# Designing a minibinder against a DUF1905 protein

The target was a DUF1905 domain-containing protein from Actinomycetes.

Target sequence, possibly one domain of the protein: MRFTFTNELWRWAARRELWTFVTLSPEADDQIVAMVGDMTNGWGSIRVDARVGQTSFRTSIFPAGDQGAYVLPVKRAVRDAEGLELGVRVTAEIVLVDF

Starting minibinder sequence: SEAMRTAAKVHGLLGHAEDEAAKKFSSYLSQLKEILGGNKEMVRLIDKLGSTYSKIRKVVKEKESDESEDKYLKNLAKLFDTAQELAQAVEANQ

Here is the predicted structure of the unmutated complex.
């Protein structure tokens, strides 16, 4: 099951790149919650295969209560490969693993 | 309910990896133990939340590297999976 969304690249702590994420769009989040919410009670991490630009990577998405949606971590290697800076809008494509 | 509160506390506290955030999380886990302490499995899961959070805090203090990034994401997934496990245990006892 493939989901595509676009949102800003943001960081929980301004001084640390380890905390860089893209929040899922409401549409993608609703679809994922509807599909797996009963099995996970709407929270817990979900493994995904992700693609941003030309770069593919495997990671997990996490529920973020203050964001109202799941968030996708975007590692430094991916940001460097795609030339991404904080605040830019990023389009990501994810596929749930083991579903 | 308690699962949602735990998730919100984790996300809020991860944005503030200071000693103050750690004290608030420890206090929250102590409150959970007071309420849930009669169930050994729930206490085990609460302790696992505490130890996993401590590992995340240690990684945040390390120099940033691909390795520390991987450790952070691994322990973050473990933290959320443990919180999910606790919420399921709580629901099973209602």
């Amino acid at each position: 099951m493939r989901f595509t969304f676009t949102n800003e690249l943001w960081r929980w702590a301004a001084r640390r790149e380890l905390w860089t994420f893209v929040t899922l769009s409401p549409e993608a989040d609703d679809q994922i919650v509807a599909m797996v919410g009963d099995m996970t009670n709407g929270w817990g991490s979900i493994r995904v295969d992700a693609r941003v630009g030309q770069t593919s990577f495997r990671t997990s998405i996490f529920p973020a209560g203050d964001q109202g949606a799941y968030v996708l971590p975007v590692k430094r290697a991916v940001r460097d490969a795609e030339g991404l800076e904080l605040g830019v809008r990023v389009t990501a494509e994810i596929v749930l693993v083991d579903f | 309910s308690e699962a949602m509160r735990t998730a919100a506390k984790v996300h809020g506290l991860l944005g503030h990896a200071e000693d103050e955030a750690a004290k608030k999380f420890s206090s929250y886990l102590s409150q959970l133990k007071e309420i849930l302490g009669g169930n050994k499995e729930m206490v085990r899961l609460i302790d696992k939340l505490g130890s996993t959070y401590s590992k995340i805090r240690k990684v945040v203090k390390e120099k940033e590297s691909d390795e520390s990034e991987d450790k952070y994401l691994k322990n973050l997934a473990k933290l959320f999976d443990t919180a999910q496990e606790l919420a399921q245990a709580v629901e099973a006892n209602q």

None of these binders was made or tested, so all structures and binding effects are predictions.

## The binder's helices and the target's loops

The first trial, A3->H in the binder's first helix, left predicted affinity about the same. Alanine had only grazed the target's W43, and histidine did no more despite its larger side chain. The starting design remained the baseline, the best design so far and the one on which the next mutation was made.

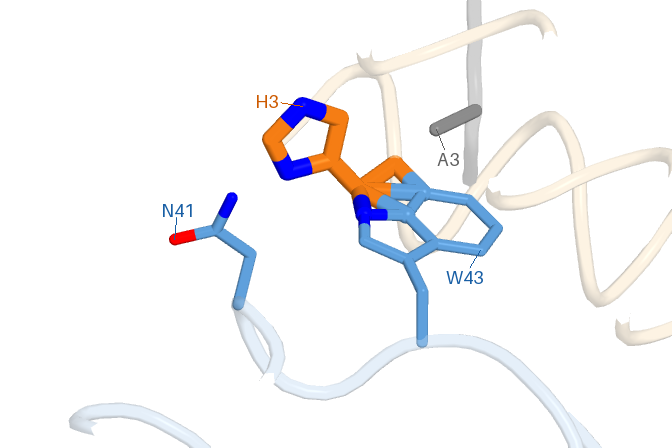
A3->H beside target N41 and W43, with the old side chain in gray, the new one in orange and target residues in blue. The close-ups each come from a single predicted structure, whose polar contacts are dashed; only those that persist from model to model count as bonds in the text.

With D81->F, in helix 4, predicted binding was weaker. The aspartate had made hydrogen bonds to both the backbone and the side chain of target S45. Phenylalanine has no polar group to replace them and found no steady contact, which probably explains the drop, although a salt bridge from binder D66 to target R76 also disappeared. The mutation was discarded.

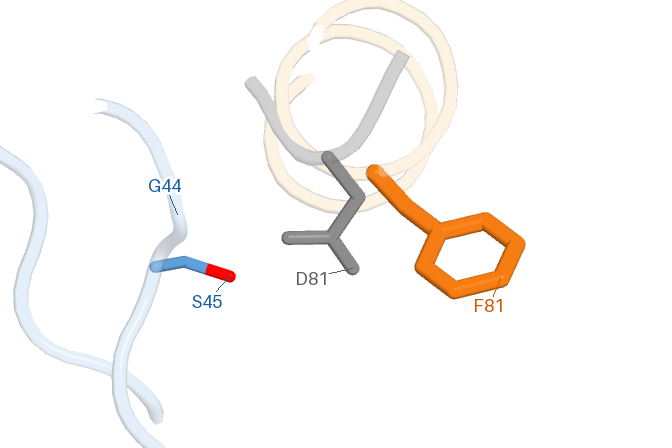
D81->F with target G44 and S45.

V60->D, in helix 3, ranked level with the baseline and was not kept. Valine had rested against target W19 while its backbone formed a hydrogen bond with target R16. Aspartate gave up both for a salt bridge to target R15, apparently a roughly even trade.

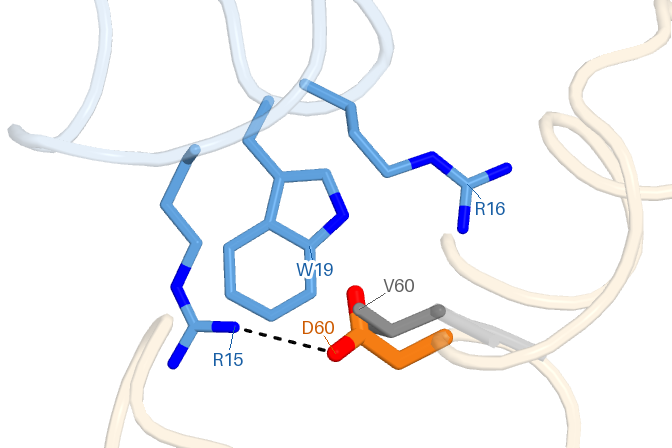
V60->D with target R15, R16 and W19.

L14->A, in helix 1, came out far ahead in the prediction and became the new baseline. Leucine had leaned on target W12, whereas alanine had no steady contact with the target. The binder settled into a new pose, in which its A8 met target W43, its L76 met target W12, and its H16 made a hydrogen bond to target D66. Hydrogen bonds from binder E64 to the target's E17 backbone and from binder E91 to target N41 were lost.

The benefit therefore seems indirect: the bulky leucine may have kept the rest of the binder from seating well. A side chain can touch the target and still be in the way.

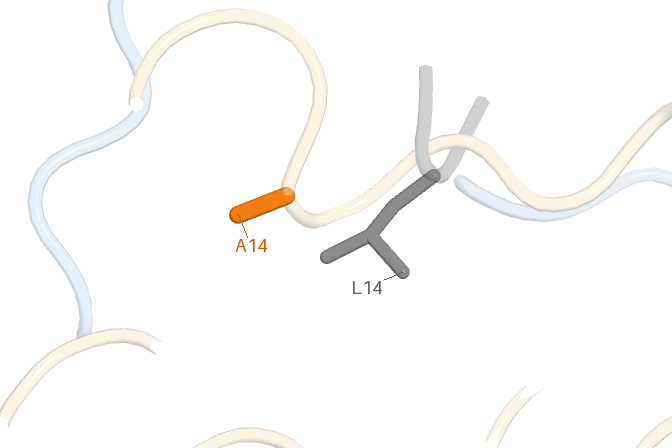
L14->A, with the old binder laid onto the new pose and no target residue near enough to draw.

## Around the target's W43 loop, with a visit to helix 3

D81->Y, in helix 4, decreased predicted affinity relative to the new baseline and was dropped. Tyrosine only brushed target G44 and S45, and its hydroxyl did not recover the aspartate's hydrogen bonds. Elsewhere, binder L76 left target W12, binder L73 reached target F62, and the backbones of binder V60 and A77 gained hydrogen bonds to target R16 and S45, respectively. Those gains apparently could not replace a short carboxylate placed directly against S45.

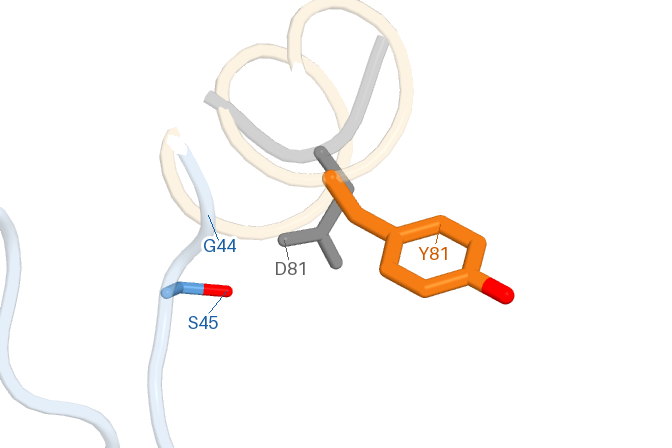
D81->Y with target G44 and S45.

The next trial, H11->R in helix 1, ranked lower, so histidine stayed. Its ring had nestled against target W43 and P63 while making a hydrogen bond to the W43 backbone. Arginine kept the W43 interactions and added a hydrogen bond to the backbone of target G42, but no longer touched P63. A compact ring that meets both W43 and P63 may suit this spot better than a long, flexible chain with an extra hydrogen bond.

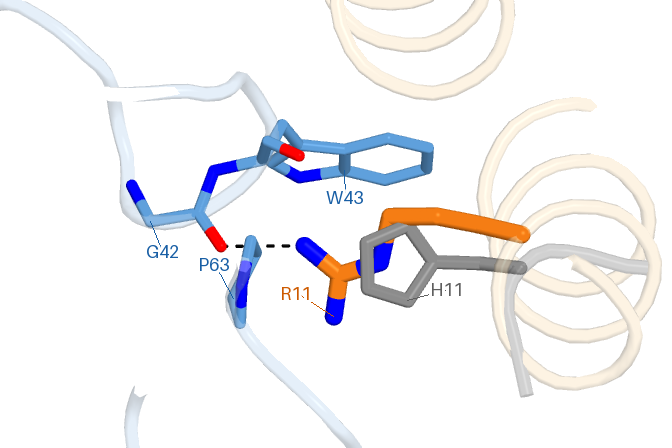
H11->R with target G42, W43 and P63.

K61->R, in helix 3, made no appreciable difference to predicted binding and was set aside. Lysine had skimmed target R15, and arginine skimmed target R16. Exchanging one positive side chain for another near positive target residues offered no obvious new attraction.

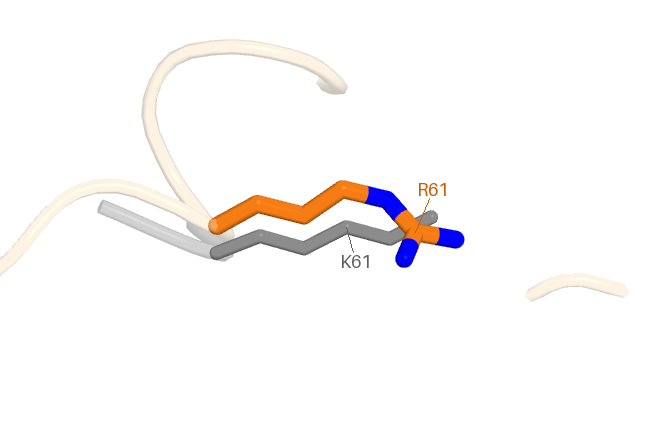
K61->R, with no target residue close enough to be shown.

A87->F, in helix 4, was expected to hurt binding and was not adopted. Alanine had sat against target W43, and phenylalanine touched both W43 and target N41. However, binder M4 and A83 lost their contacts with W43, while farther away the backbone of binder V60 gained a hydrogen bond to target R16. Several binder residues shared this tryptophan, and enlarging one may have crowded out the others.

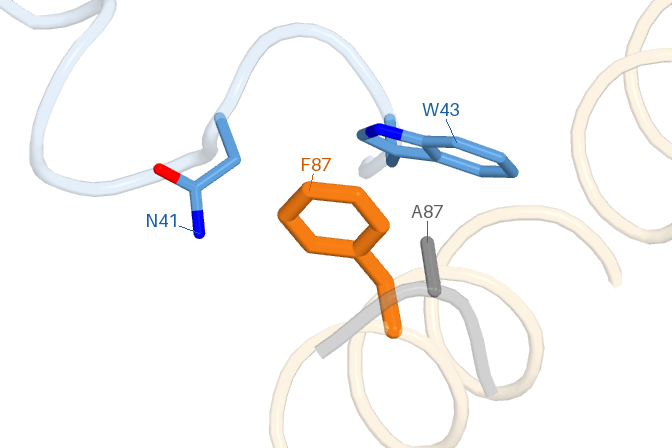
A87->F with target N41 and W43.

One position along helix 4, Q88->S left the ranking essentially unchanged. Glutamine had made only glancing contact with target N41, whereas serine formed a hydrogen bond to it. Such a bond may be worth little when it simply replaces bonds to water. The baseline kept its glutamine.

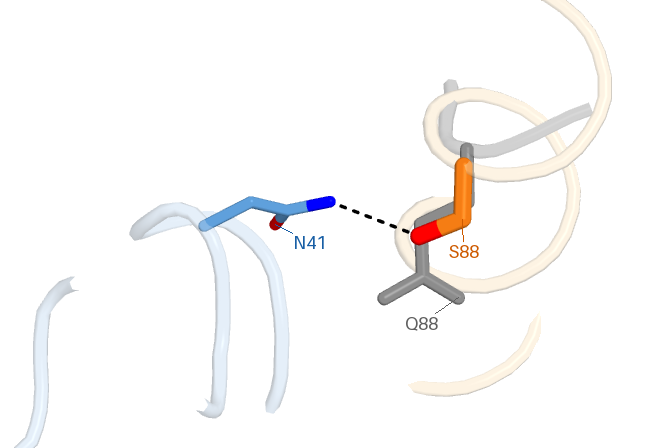
Q88->S with target N41.

D81->H, also in helix 4, came out behind in the prediction and was discarded. Histidine can form hydrogen bonds, but here it held no steady target contact, and the bonds to target S45 were gone. Phenylalanine, tyrosine and histidine had now all lost those bonds and all ranked lower, suggesting that the aspartate's short reach and accepting oxygens matched this part of the loop.

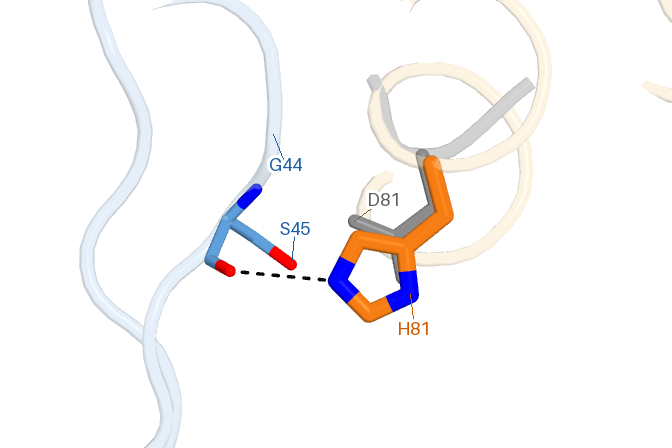
D81->H with target G44 and S45.

## The target's strands

Predicted affinity decreased with L73->E, in helix 4, and leucine was retained. It had lain against target P73 and K75. Glutamate made salt bridges to target R47 and K75, hydrogen bonds to target T59 and the S60 backbone, and close contact with T59 and K75. Meanwhile, binder E64 lost touch with target L18.

The new polar network looked attractive, but a charged group must shed water to enter an interface. That cost, together with the lost nonpolar contact at P73, may have outweighed the new bonds.

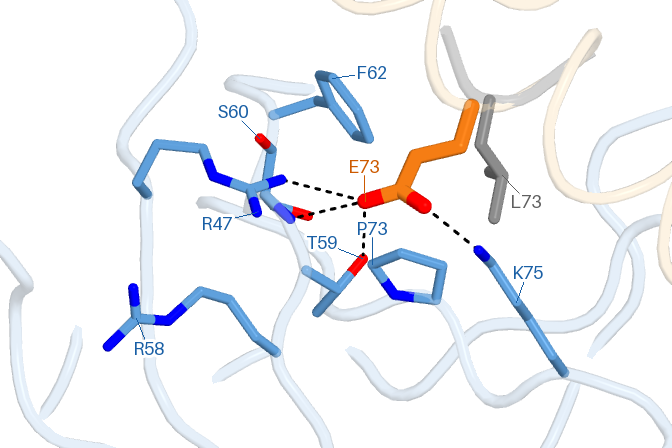
L73->E with target residues including R47, T59, S60, P73 and K75.

Predicted affinity increased with G15->M, in the loop after helix 1, and the mutation joined L14->A in the baseline. Glycine, having no side chain, had scarcely reached target W12 and A13. Methionine settled against target W12, F21, A64 and V71. Binder L76 and F80 gave up their contacts with W12, while binder L73 gained one with target F62. The flexible, nonpolar side chain probably helped by covering a hydrophobic patch that glycine could not fill.

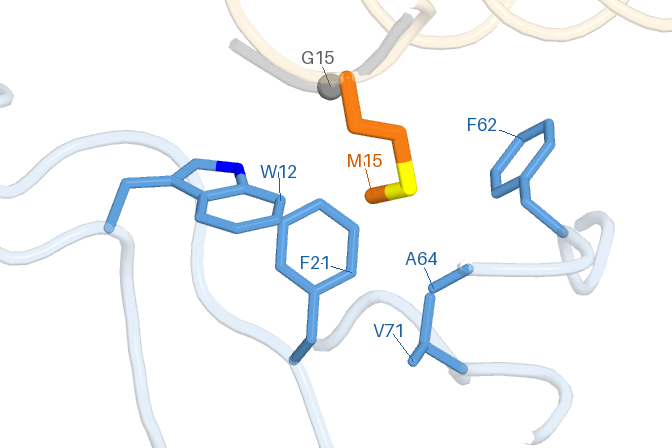
G15->M with target W12, F21, F62, A64 and V71.

## The target's arginines and aromatic side chains

E64->D, in the loop before helix 4, ranked about the same as the updated baseline and was not carried forward. Glutamate had touched target L18 and R76 and formed a salt bridge with target R79. The shorter aspartate stayed against L18 but paired with target R16 instead, and binder E69 picked up a contact with L18. With several arginines nearby, either acid seemed able to find a partner.

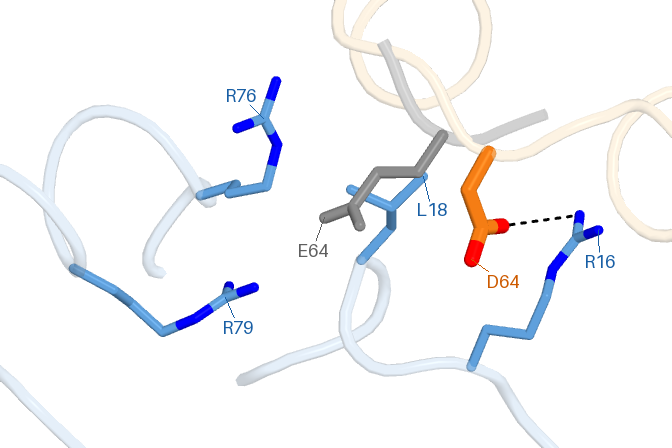
E64->D with target R16, L18, R76 and R79.

Predicted binding held steady with F80->Y, in helix 4, so phenylalanine stayed. Both rings lay against target G44, F62 and P63, and tyrosine added a hydrogen bond to the P63 backbone. The shared ring contacts were probably what mattered, with the new bond perhaps just repaying the cost of taking a hydroxyl out of water.

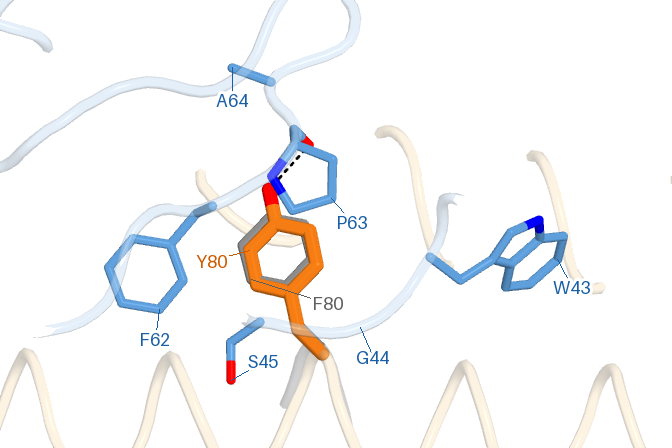
F80->Y with target residues including G44, F62 and P63.

Y72->I, in helix 4, gave weaker predicted binding and was dropped. Tyrosine had rested on target W19. Isoleucine touched both W19 and target L18, and binder I56 also reached W19. In exchange, binder M15 lost target A64, and binder E64 lost its contact with target R76 and its salt bridge to target R79. Isoleucine branches close to the backbone, and that shape may have unsettled the surrounding fit, though the contacts do not establish a cause.

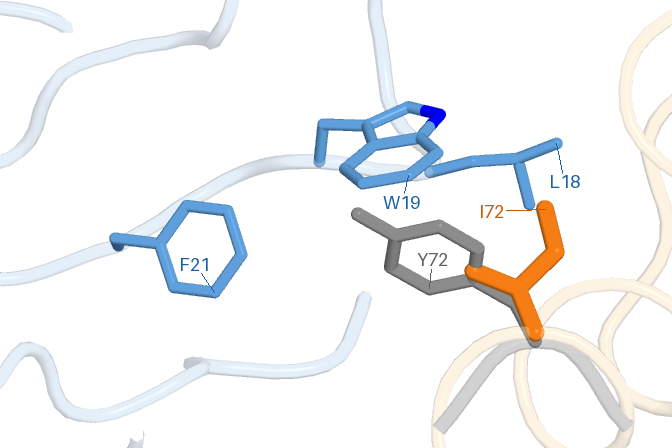
Y72->I with target L18, W19 and F21.

A7->L, in helix 1, was expected neither to help nor to hurt, and the baseline stood. Both side chains touched target W43. With leucine, binder A8 and A83 lost contact with that tryptophan, while binder D66 gained a salt bridge to target R76. The extra bulk seemed to redistribute contacts without improving the overall fit.

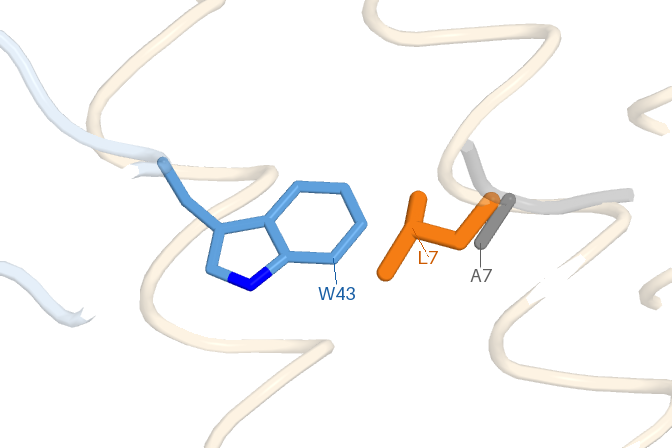
A7->L with target W43.

Y72->L, in helix 4, came out about even in the prediction and was not kept. Leucine preserved the tyrosine's contact with target W19 and added target W12. Binder V59 reached W19, and binder V60 gained a contact with W12 and a backbone hydrogen bond to target R15. Against that, binder E64 lost target L18 and binder A77 lost target F62. Since leucine was tolerated where isoleucine was not, shape appeared to matter more here than having an aromatic ring.

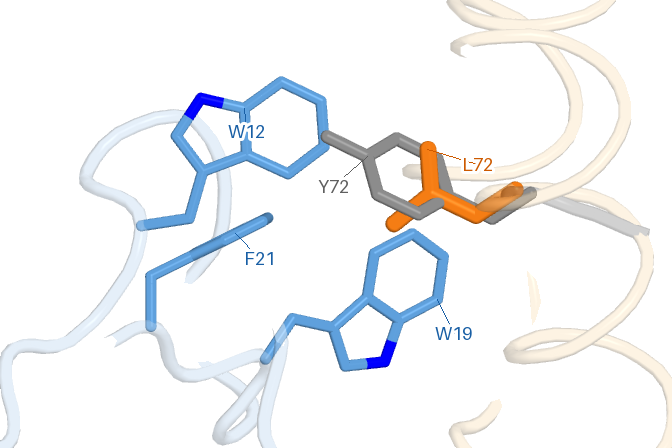
Y72->L with target W12, W19 and F21.

## The interface as a whole

The best design carried L14->A and G15->M. It ranked far higher than the starting design, and its interface was predicted with confidence.

Final minibinder sequence: SEAMRTAAKVHGLAMHAEDEAAKKFSSYLSQLKEILGGNKEMVRLIDKLGSTYSKIRKVVKEKESDESEDKYLKNLAKLFDTAQELAQAVEANQ

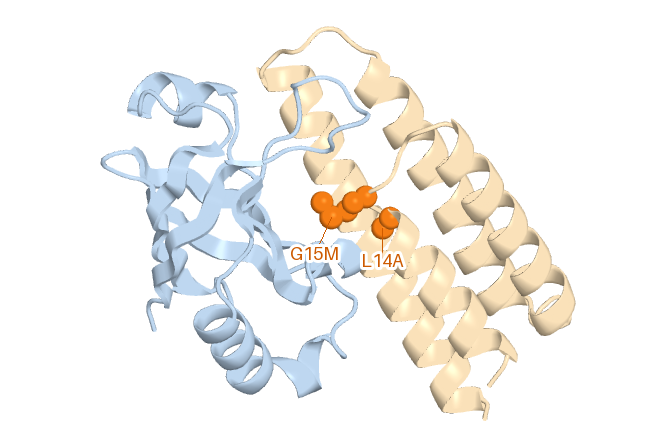
The final complex, with the target in pale blue, the binder in pale orange and the side chains changed by L14->A and G15->M as orange spheres.

The predictions favored a binder that covers the target's aromatic and other nonpolar surfaces with side chains of suitable size. Binder M4, A7, A8, H11, A83, Q84 and A87 surrounded target W43, while binder L73, L76, A77 and F80 covered target F62, with tyrosine also tolerated at 80. Target W19 was met by binder V60 and by tyrosine or leucine at 72. The gains came from a small residue at binder position 14 and a long, nonpolar one at 15, which reached the patch around target W12 and F21.

Among polar residues, the predictions favored aspartate at binder position 81, bonded to target S45, and histidine at 11, bonded to the target's W43 backbone. Binder Q84, E69 and D70 also made polar links, to target T40, R76 and K75 respectively, though none was varied. Either acid served at binder position 64.

The changes the predictions disfavored were rings at binder position 81, a bulky phenylalanine at 87, arginine at 11, isoleucine at 72 and a charged glutamate at 73. Added hydrogen bonds and salt bridges were a poor guide to predicted affinity, which seemed to depend more on a close nonpolar fit that left the bonds to target S45 intact.